Student: The target is a bacterial N-acetylglutamate synthase, or one domain of it: MNYNNRIFRGRTNSENGEVGGQTRFHYRQNDDRVWATYSGGEVVSGHLQGKVHADGSLEFVYHHENVDGELMAGRCVSTPSQDSAGTLVLKENWQWFTGDRTSGRSEVEEITDDS

The starting binder is a nanobody: QVQLVESGGGLVQAGGSLRLSCAASGLTFEIIFDGWFRQAPGKEREFVAAIFLGGVTLYADSVKGRFTISRDNSKNTQYLQMNSLKPEDTAVYYCAALATRRDSTDRLAEYWGQGTQVTVSS

Predicted starting complex, target first:
């Protein structure tokens, strides 16, 4: 799986998450290394970095500033899948390092720049 | 396997300084996150500081301007410089890392040190 120059948006998230439908992710990749920037909705500015595994799954750490000015950080395992329309969907299990250190699930879907 | 060993804790008077070290050992692994957490008696463990690949640092509001995290990649060691210490900084300090292992599951493994006591007296 190659994530380089692919764009995603939030689809669903647990109640304790901050990524939502207004959040956009711009992915980059070199070899087995992945990183992205993200923003929108509750997120002012965010960055993630990690590894792409041979099966296309991702493991990464993330950090962002939210709209309340709080600095948030956590970890995530991301698994690629397709929905019934053939859209690439990343199914994510995440956990905060900061705050209450709780866990959650989210989905992000691939989009084009002007969807 | 990755093993984390903290050092540098101890007793210090308010206004003083300490430098904590967290040495990582283990063959052929990749650390993608280094951080410090602390836990005072009767309280939950809380985030203190982190350093990410590329040198980006994050700090809890309670320590901004007083604490500095850094990394020496040649020694696989990260440091927490703690200046202007206050009694409320008294806690057990834990270093933490997330790393990948080449010959196990694809999941990131979470590693914690055993903790080092920091006590700040008035």
């Amino acid at each position: 799986m190659n994530y380089n120059n692919r764009i995603f948006r939030g689809r669903t998230n647990s109640e304790n998450g901050e990524v939502g439908g207004q959040t956009r992710f711009h992915y980059r990749q070199n070899d087995d290394r992945v990183w992205a920037t993200y923003s929108g909705g509750e997120v002012v500015s965010g960055h993630l970095q990690g590894k792409v595994h041979a099966d296309g799954s991702l493991e990464f750490v993330y950090h962002h500033e939210n709209v309340d000015g709080e600095l948030m950080a956590g970890r995530c395992v991301s698994t690629p899948s397709q929905d019934s329309a053939g859209t690439l969907v990343l199914k994510e299990n995440w956990q905060w390092f900061t705050g209450d250190r709780t866990s959650g699930r989210s989905e992000v879907e691939e989009i084009t720049d002007d969807s | 396997q990755v093993q984390l060993v903290e050092s540098g804790g101890g007793l210090v008077q308010a206004g003083g300084s300490l430098r904590l070290s967290c040495a990582a050992s283990g063959l052929t692994f990749e650390i993608i996150f280094d951080g410090w957490f602390r836990q005072a008696p009767g309280k939950e463990r809380e985030f203190v500081a982190a350093i990410f690949l590329g040198g980006v640092t994050l700090y809890a509001d309670s320590v901004k301007g007083r604490f500095t995290i850094s990394r020496d990649n040649s020694k696989n060691t990260q440091y927490l410089q703690m200046n202007s210490l206050k009694p409320e900084d008294t806690a057990v300090y834990y270093c933490a890392a997330l790393a990948t292992r080449r010959d196990s599951t694809d999941r990131l493994a979470e590693y914690w040190g055993q903790g080092t006591q920091v006590t700040v007296s008035s």

Where do they meet?

Tutor: With each chain numbered sequentially, the binder's I32, F33, F37, F47, F52, V56 and L58 cover a patch formed by the target's V61, H63, L71, A73, F97 and T98. CDR3 lies by the target's charged K51, E59 and R75. All structures and outcomes here are computed, not measured.

Student: Trial 1 changes the binder's L to Y at position 53, L to V at 58, D to L at 106 and E to I at 110. What happens?

Tutor: Predicted affinity decreases sharply. In CDR2, L58 rests on the target's H63, L71 and A73 beforehand, while the other three residues make little contact. The variant has no reliable pose, and no single mutation can be blamed.

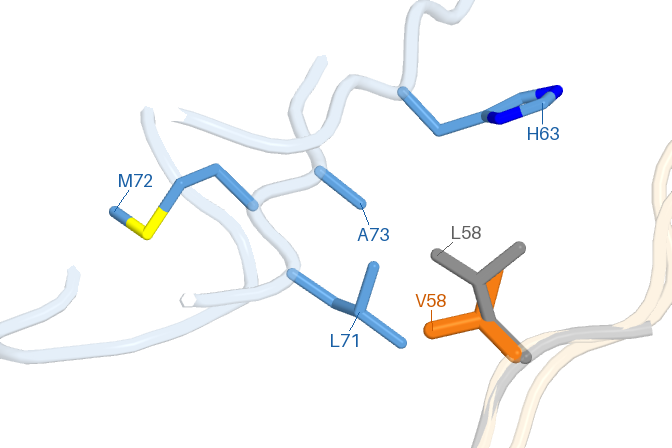
L to V at position 58, overlaid on the earlier pose near target H63, L71 and A73, with the old side chain gray, the new orange and target residues blue. These views use one predicted model apiece and draw its polar contacts as dashes; the description keeps to bonds found in a majority of the models.

Student: Trial 2 is D to Y at position 106 alone.

Tutor: That is a large predicted loss. D106, in CDR3, sits near the target's D55, so removing its charge might seem helpful, yet the variant cannot be placed with confidence. Perhaps the loop needs an acid here or cannot fit a ring; the contacts do not say.

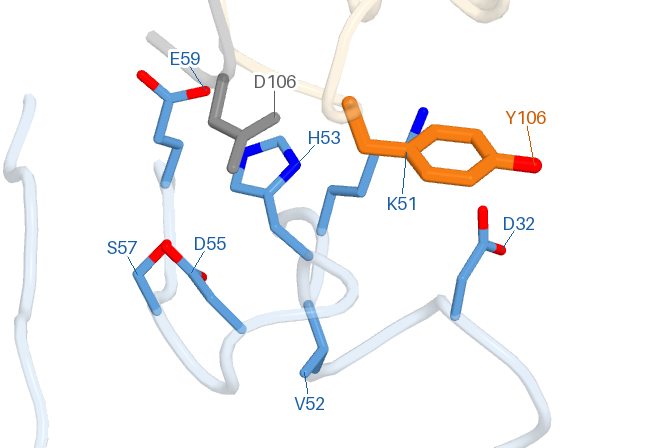
D to Y at position 106, overlaid on the earlier pose near target K51, H53 and D55.

Student: What about trial 3, with E to T at position 30, Y to F at 59, L to I at 108 and E to W at 110?

Tutor: The modelled interaction gets weaker. In CDR1, position 30 trades a salt bridge with the target's R33 for a hydrogen bond and packing. I108 keeps a backbone hydrogen bond to target E59, W110 lies against target R75 and F97, and binder position 59 stays out of contact. Losing the salt bridge may outweigh the added packing.

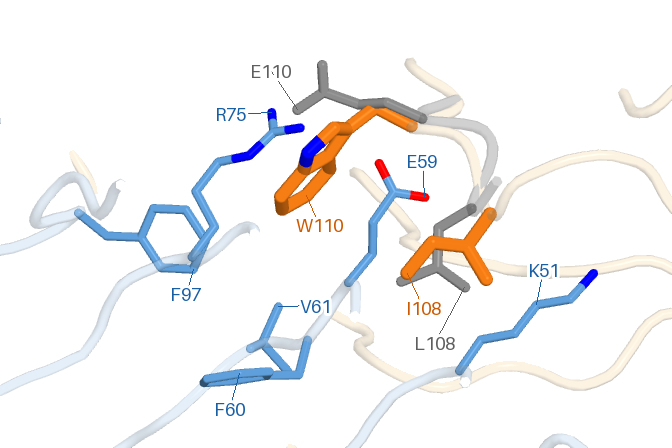
L to I at position 108 and E to W at 110, with target E59, R75 and F97.

Student: Trial 4 combines Y to K at position 59, L to T at 98, R to H at 107 and L to F at 108.

Tutor: The set is predicted to be deleterious. Originally, L98 leans on the target's R75 and F97, and R107 and L108 form backbone hydrogen bonds to target E59. Disturbing these CDR3 contacts is a plausible cause, but the new pose is too uncertain to tell.

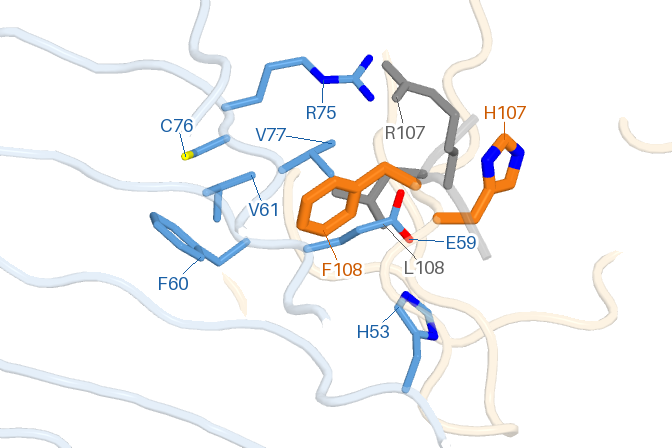
L to F at position 108 and R to H at 107, overlaid on the earlier pose near target E59, F60 and R75.

Student: And trial 5: E to K at position 30, F to G at 33, L to M at 98 and D to W at 106?

Tutor: Predicted affinity decreases greatly, and no dependable pose emerges. Lysine puts a positive charge where E30 pairs with the target's R33, glycine removes a ring from target V61 and F97, and position 106 again becomes bulky. Any of these could contribute.

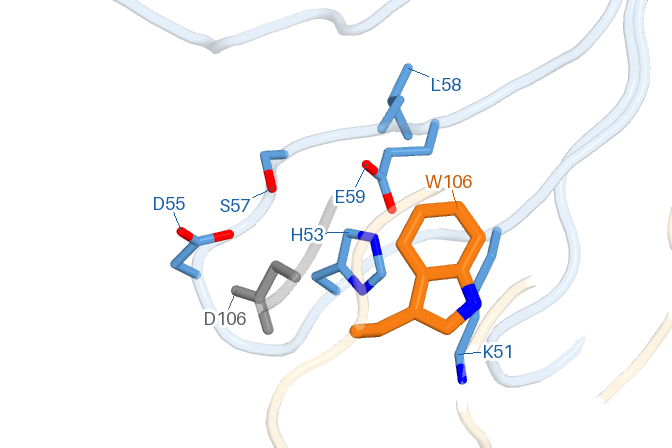
D to W at position 106, overlaid on the earlier pose near target K51, H53 and D55.

Student: Trial 6 isolates F to G at position 33.

Tutor: Even alone, it is predicted to be strongly deleterious. F33, in CDR1, covers the target's hydrophobic V61 and F97. Glycine probably leaves a cavity and loosens the backbone, though there is no trustworthy pose to confirm it.

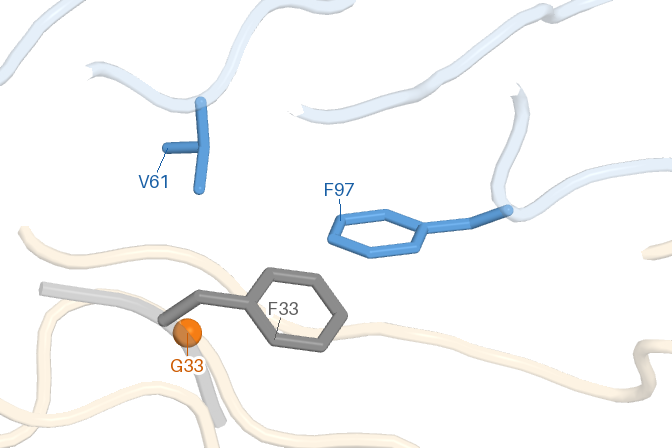
F to G at position 33, with target V61 and F97.

Student: How does L to F at position 58 fare in trial 7?

Tutor: It gives a predicted loss. The ring still meets the target's H63 and L71 but loses A73. The binder's I32 also moves from target V61 to Q49, and R107 gains a salt bridge with target E59. The larger side chain seems to shift how the binder sits on the patch.

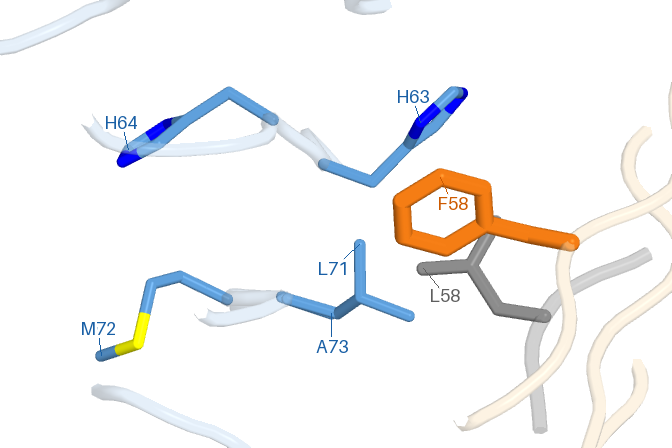
L to F at position 58, with target H63, L71 and A73.

Student: Trial 8 makes T to D at position 105.

Tutor: Predicted affinity increases, and this replaces the starting sequence as the working design. T105 has no lasting contact, whereas D105 nestles against the target's H53 and A54, hydrogen bonding to H53 and the A54 backbone. Neighbouring S104 gains a backbone hydrogen bond to target K51. The carboxylate, a good acceptor, appears to anchor this stretch of CDR3.

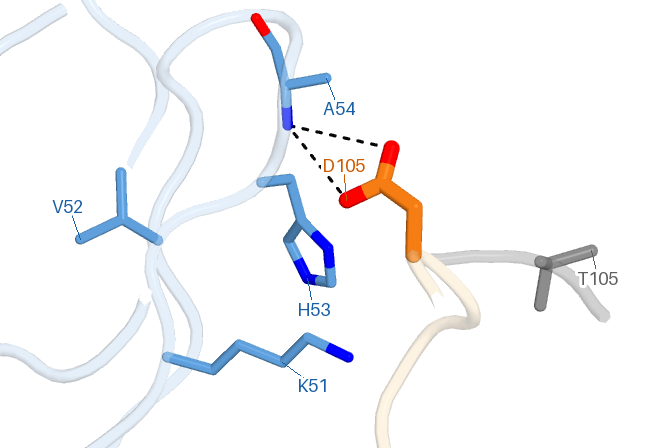
T to D at position 105, with target K51, H53 and A54.

Student: Trial 9 tries L to I at position 58.

Tutor: The modelled interaction gets stronger, so I58 joins the working design. Leucine here touches the target's L71 and A73; isoleucine touches H63 and L71, while the binder's F52 picks up A73. Branching closer to the backbone may let the two side chains share the patch more snugly.

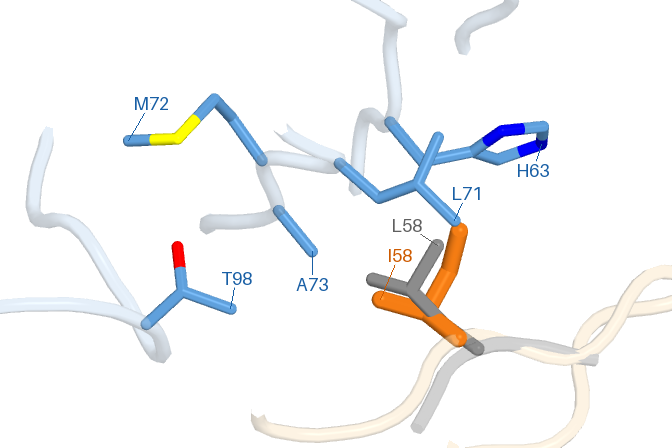
L to I at position 58, with target H63, L71 and A73.

Student: What does D to N at position 105 do in trial 10?

Tutor: It brings a large predicted loss. N105 lets go of the target's H53 and A54, and D106 loses a backbone hydrogen bond to target K51, although T100 gains packing there. Since asparagine is about the size of aspartate, the charged carboxylate is probably what matters.

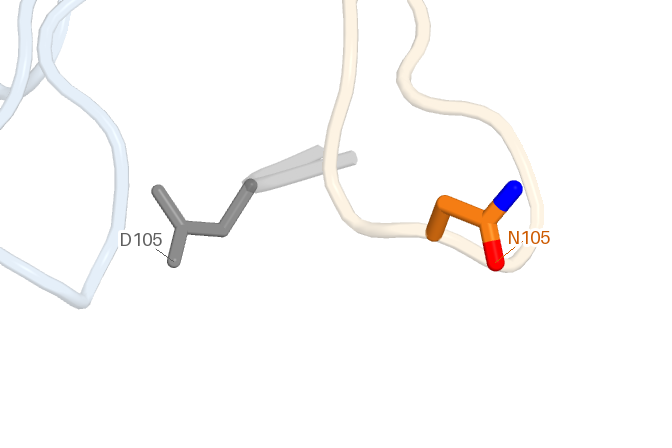
D to N at position 105, with no target residue close enough to draw.

Student: Trial 11 has I to V at position 31, L to E at 53, L to I at 98 and S to T at 104.

Tutor: Together they are predicted to be beneficial, and all four enter the working design. E53 hydrogen bonds to the target's Q49, where leucine only packs. I98 reaches target F97 as well as R75, T104 adds a hydrogen bond to target K51, and V31 stays out of contact. Elsewhere, the binder's R101 gains a backbone hydrogen bond to K51 and R102 a salt bridge with target D32, while F33 loses its packing against V61, and D105 against H53. Better polar pairing may explain the gain, but no one mutation can take the credit.

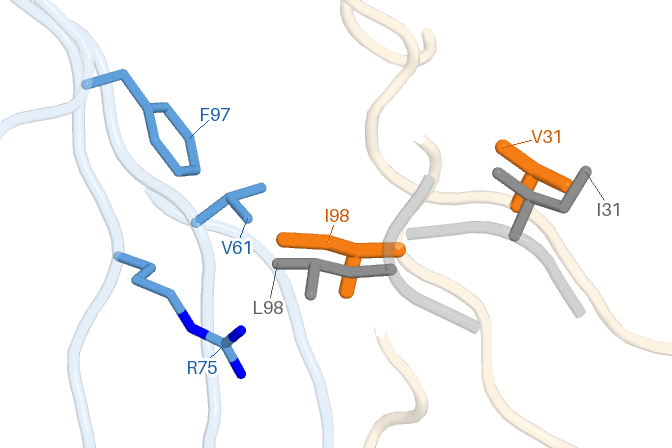
L to I at position 98 and I to V at 31, with target V61, R75 and F97.

Student: Trial 12 brings F to I at position 52, I to T at 98, L to P at 108 and E to A at 110.

Tutor: The modelled interaction gets much weaker, with no credible pose. In the working design, F52 spans the target's V61, H63 and A73, L108 has its backbone bond to target E59, and I98 and E110 both engage target R75. Smaller side chains could lose packing and the E110 salt bridge, and proline lacks a backbone NH, but these effects cannot be separated.

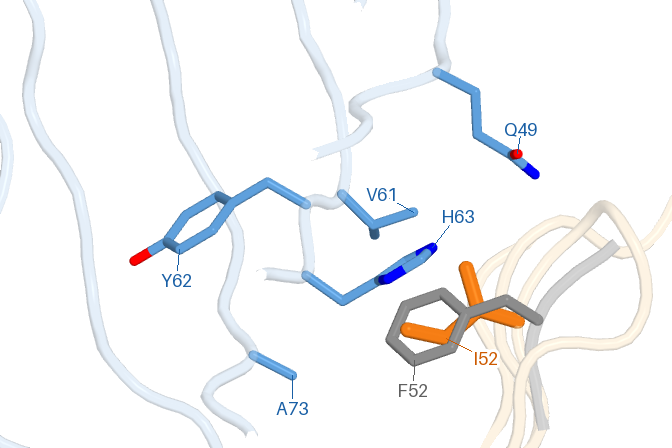
F to I at position 52, overlaid on the earlier pose near target V61, H63 and A73.

Student: And R to L at position 102, in trial 13?

Tutor: Predicted affinity decreases. R102 forms a salt bridge with the target's D32, hydrogen bonds to the G50 backbone and lies along R33. Leucine only grazes R33, and the binder's D103 loses its backbone bond to D32. Arginine's polar contacts apparently outweigh any repulsion from R33.

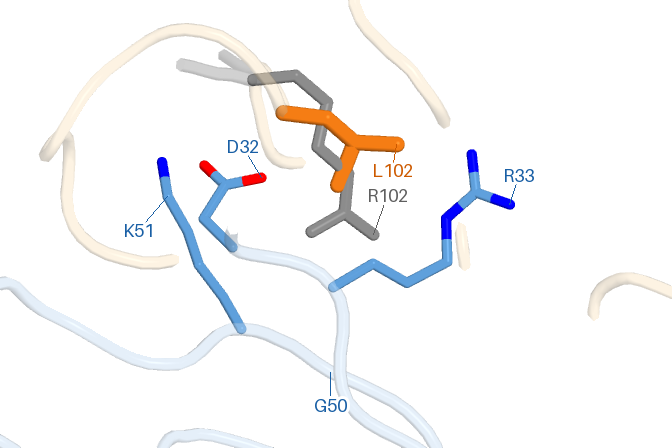
R to L at position 102, with target D32, R33 and G50.

Student: Trial 14 is D to E at position 106.

Tutor: The mutation is predicted to be neutral, and D106 stays. Both acids make the same backbone hydrogen bond to the target's K51, so the extra length seems tolerable.

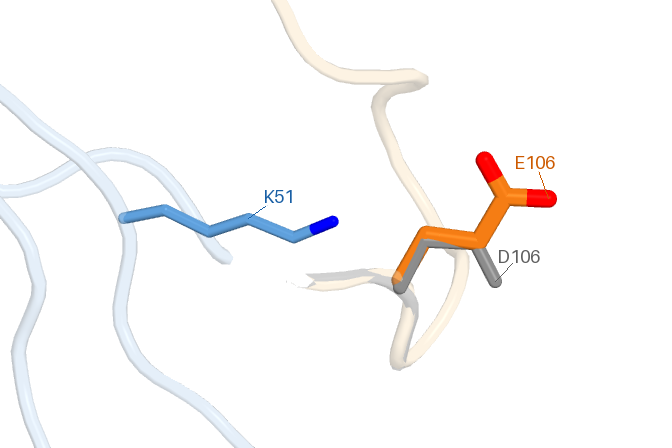
D to E at position 106, with target K51.

Student: What of trial 15, E to D at position 110?

Tutor: Predicted affinity is essentially unchanged, so E110 remains. The shorter acid still forms the salt bridge with the target's R75, suggesting that either length will serve.

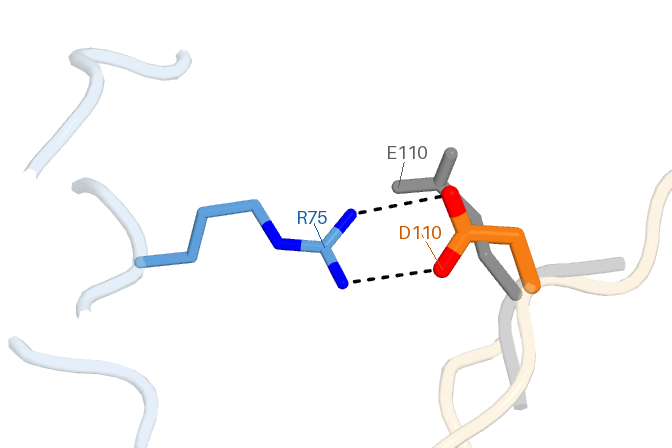
E to D at position 110, with target R75.

Student: Trial 16 makes T to I at position 100.

Tutor: There is no clear predicted gain or loss, and T100 is kept. Threonine hydrogen bonds to the target's K51, while isoleucine presses against R33, G50 and K51. The binder's R101 loses its bond to K51 and R102 its salt bridge with D32, so added packing may just offset lost polar contacts.

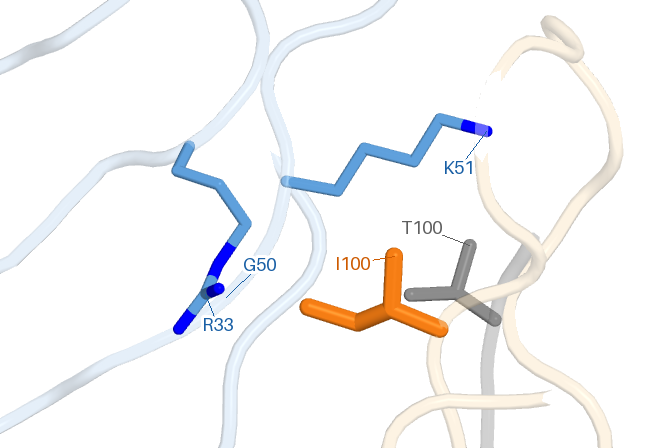
T to I at position 100, with target R33, G50 and K51.

Student: Which design is best overall?

Tutor: The working design from trial 11, with predicted affinity far above the start. It carries V31, E53, I58, I98, T104 and D105: QVQLVESGGGLVQAGGSLRLSCAASGLTFEVIFDGWFRQAPGKEREFVAAIFEGGVTIYADSVKGRFTISRDNSKNTQYLQMNSLKPEDTAVYYCAAIATRRDTDDRLAEYWGQGTQVTVSS

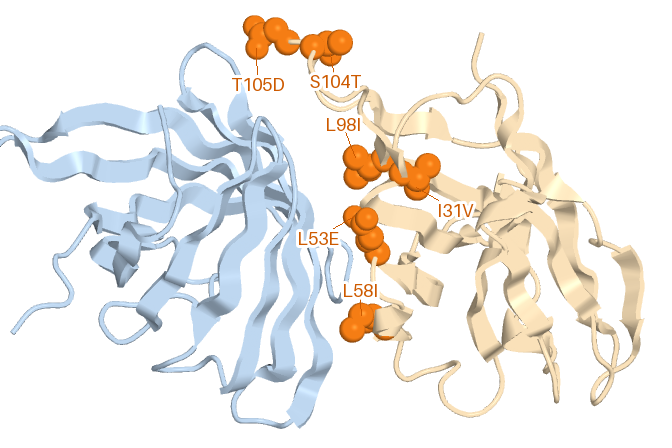
The final complex, with the target pale blue, the binder pale orange and side chains that differ from the start as orange spheres.

Student: So what does this target want from a binder?

Tutor: The predictions favor a close-fitting hydrophobic face beside a polar CDR3. The binder's aromatic F33 and F52 and aliphatic I58 and I98 help cover the target's V61, H63, L71, A73 and F97. In CDR3, they favor aspartate at 105 beside target H53 and A54, arginine at 102 facing D32, and backbone hydrogen bonds to K51 and E59. Acids at binder positions 30 and 110 pair with the target's R33 and R75, though neither charge is removed in isolation, and either acid suits 106 or 110. The clearest things to avoid are glycine at 33, phenylalanine at 58, leucine at 102, asparagine at 105 and tyrosine at 106.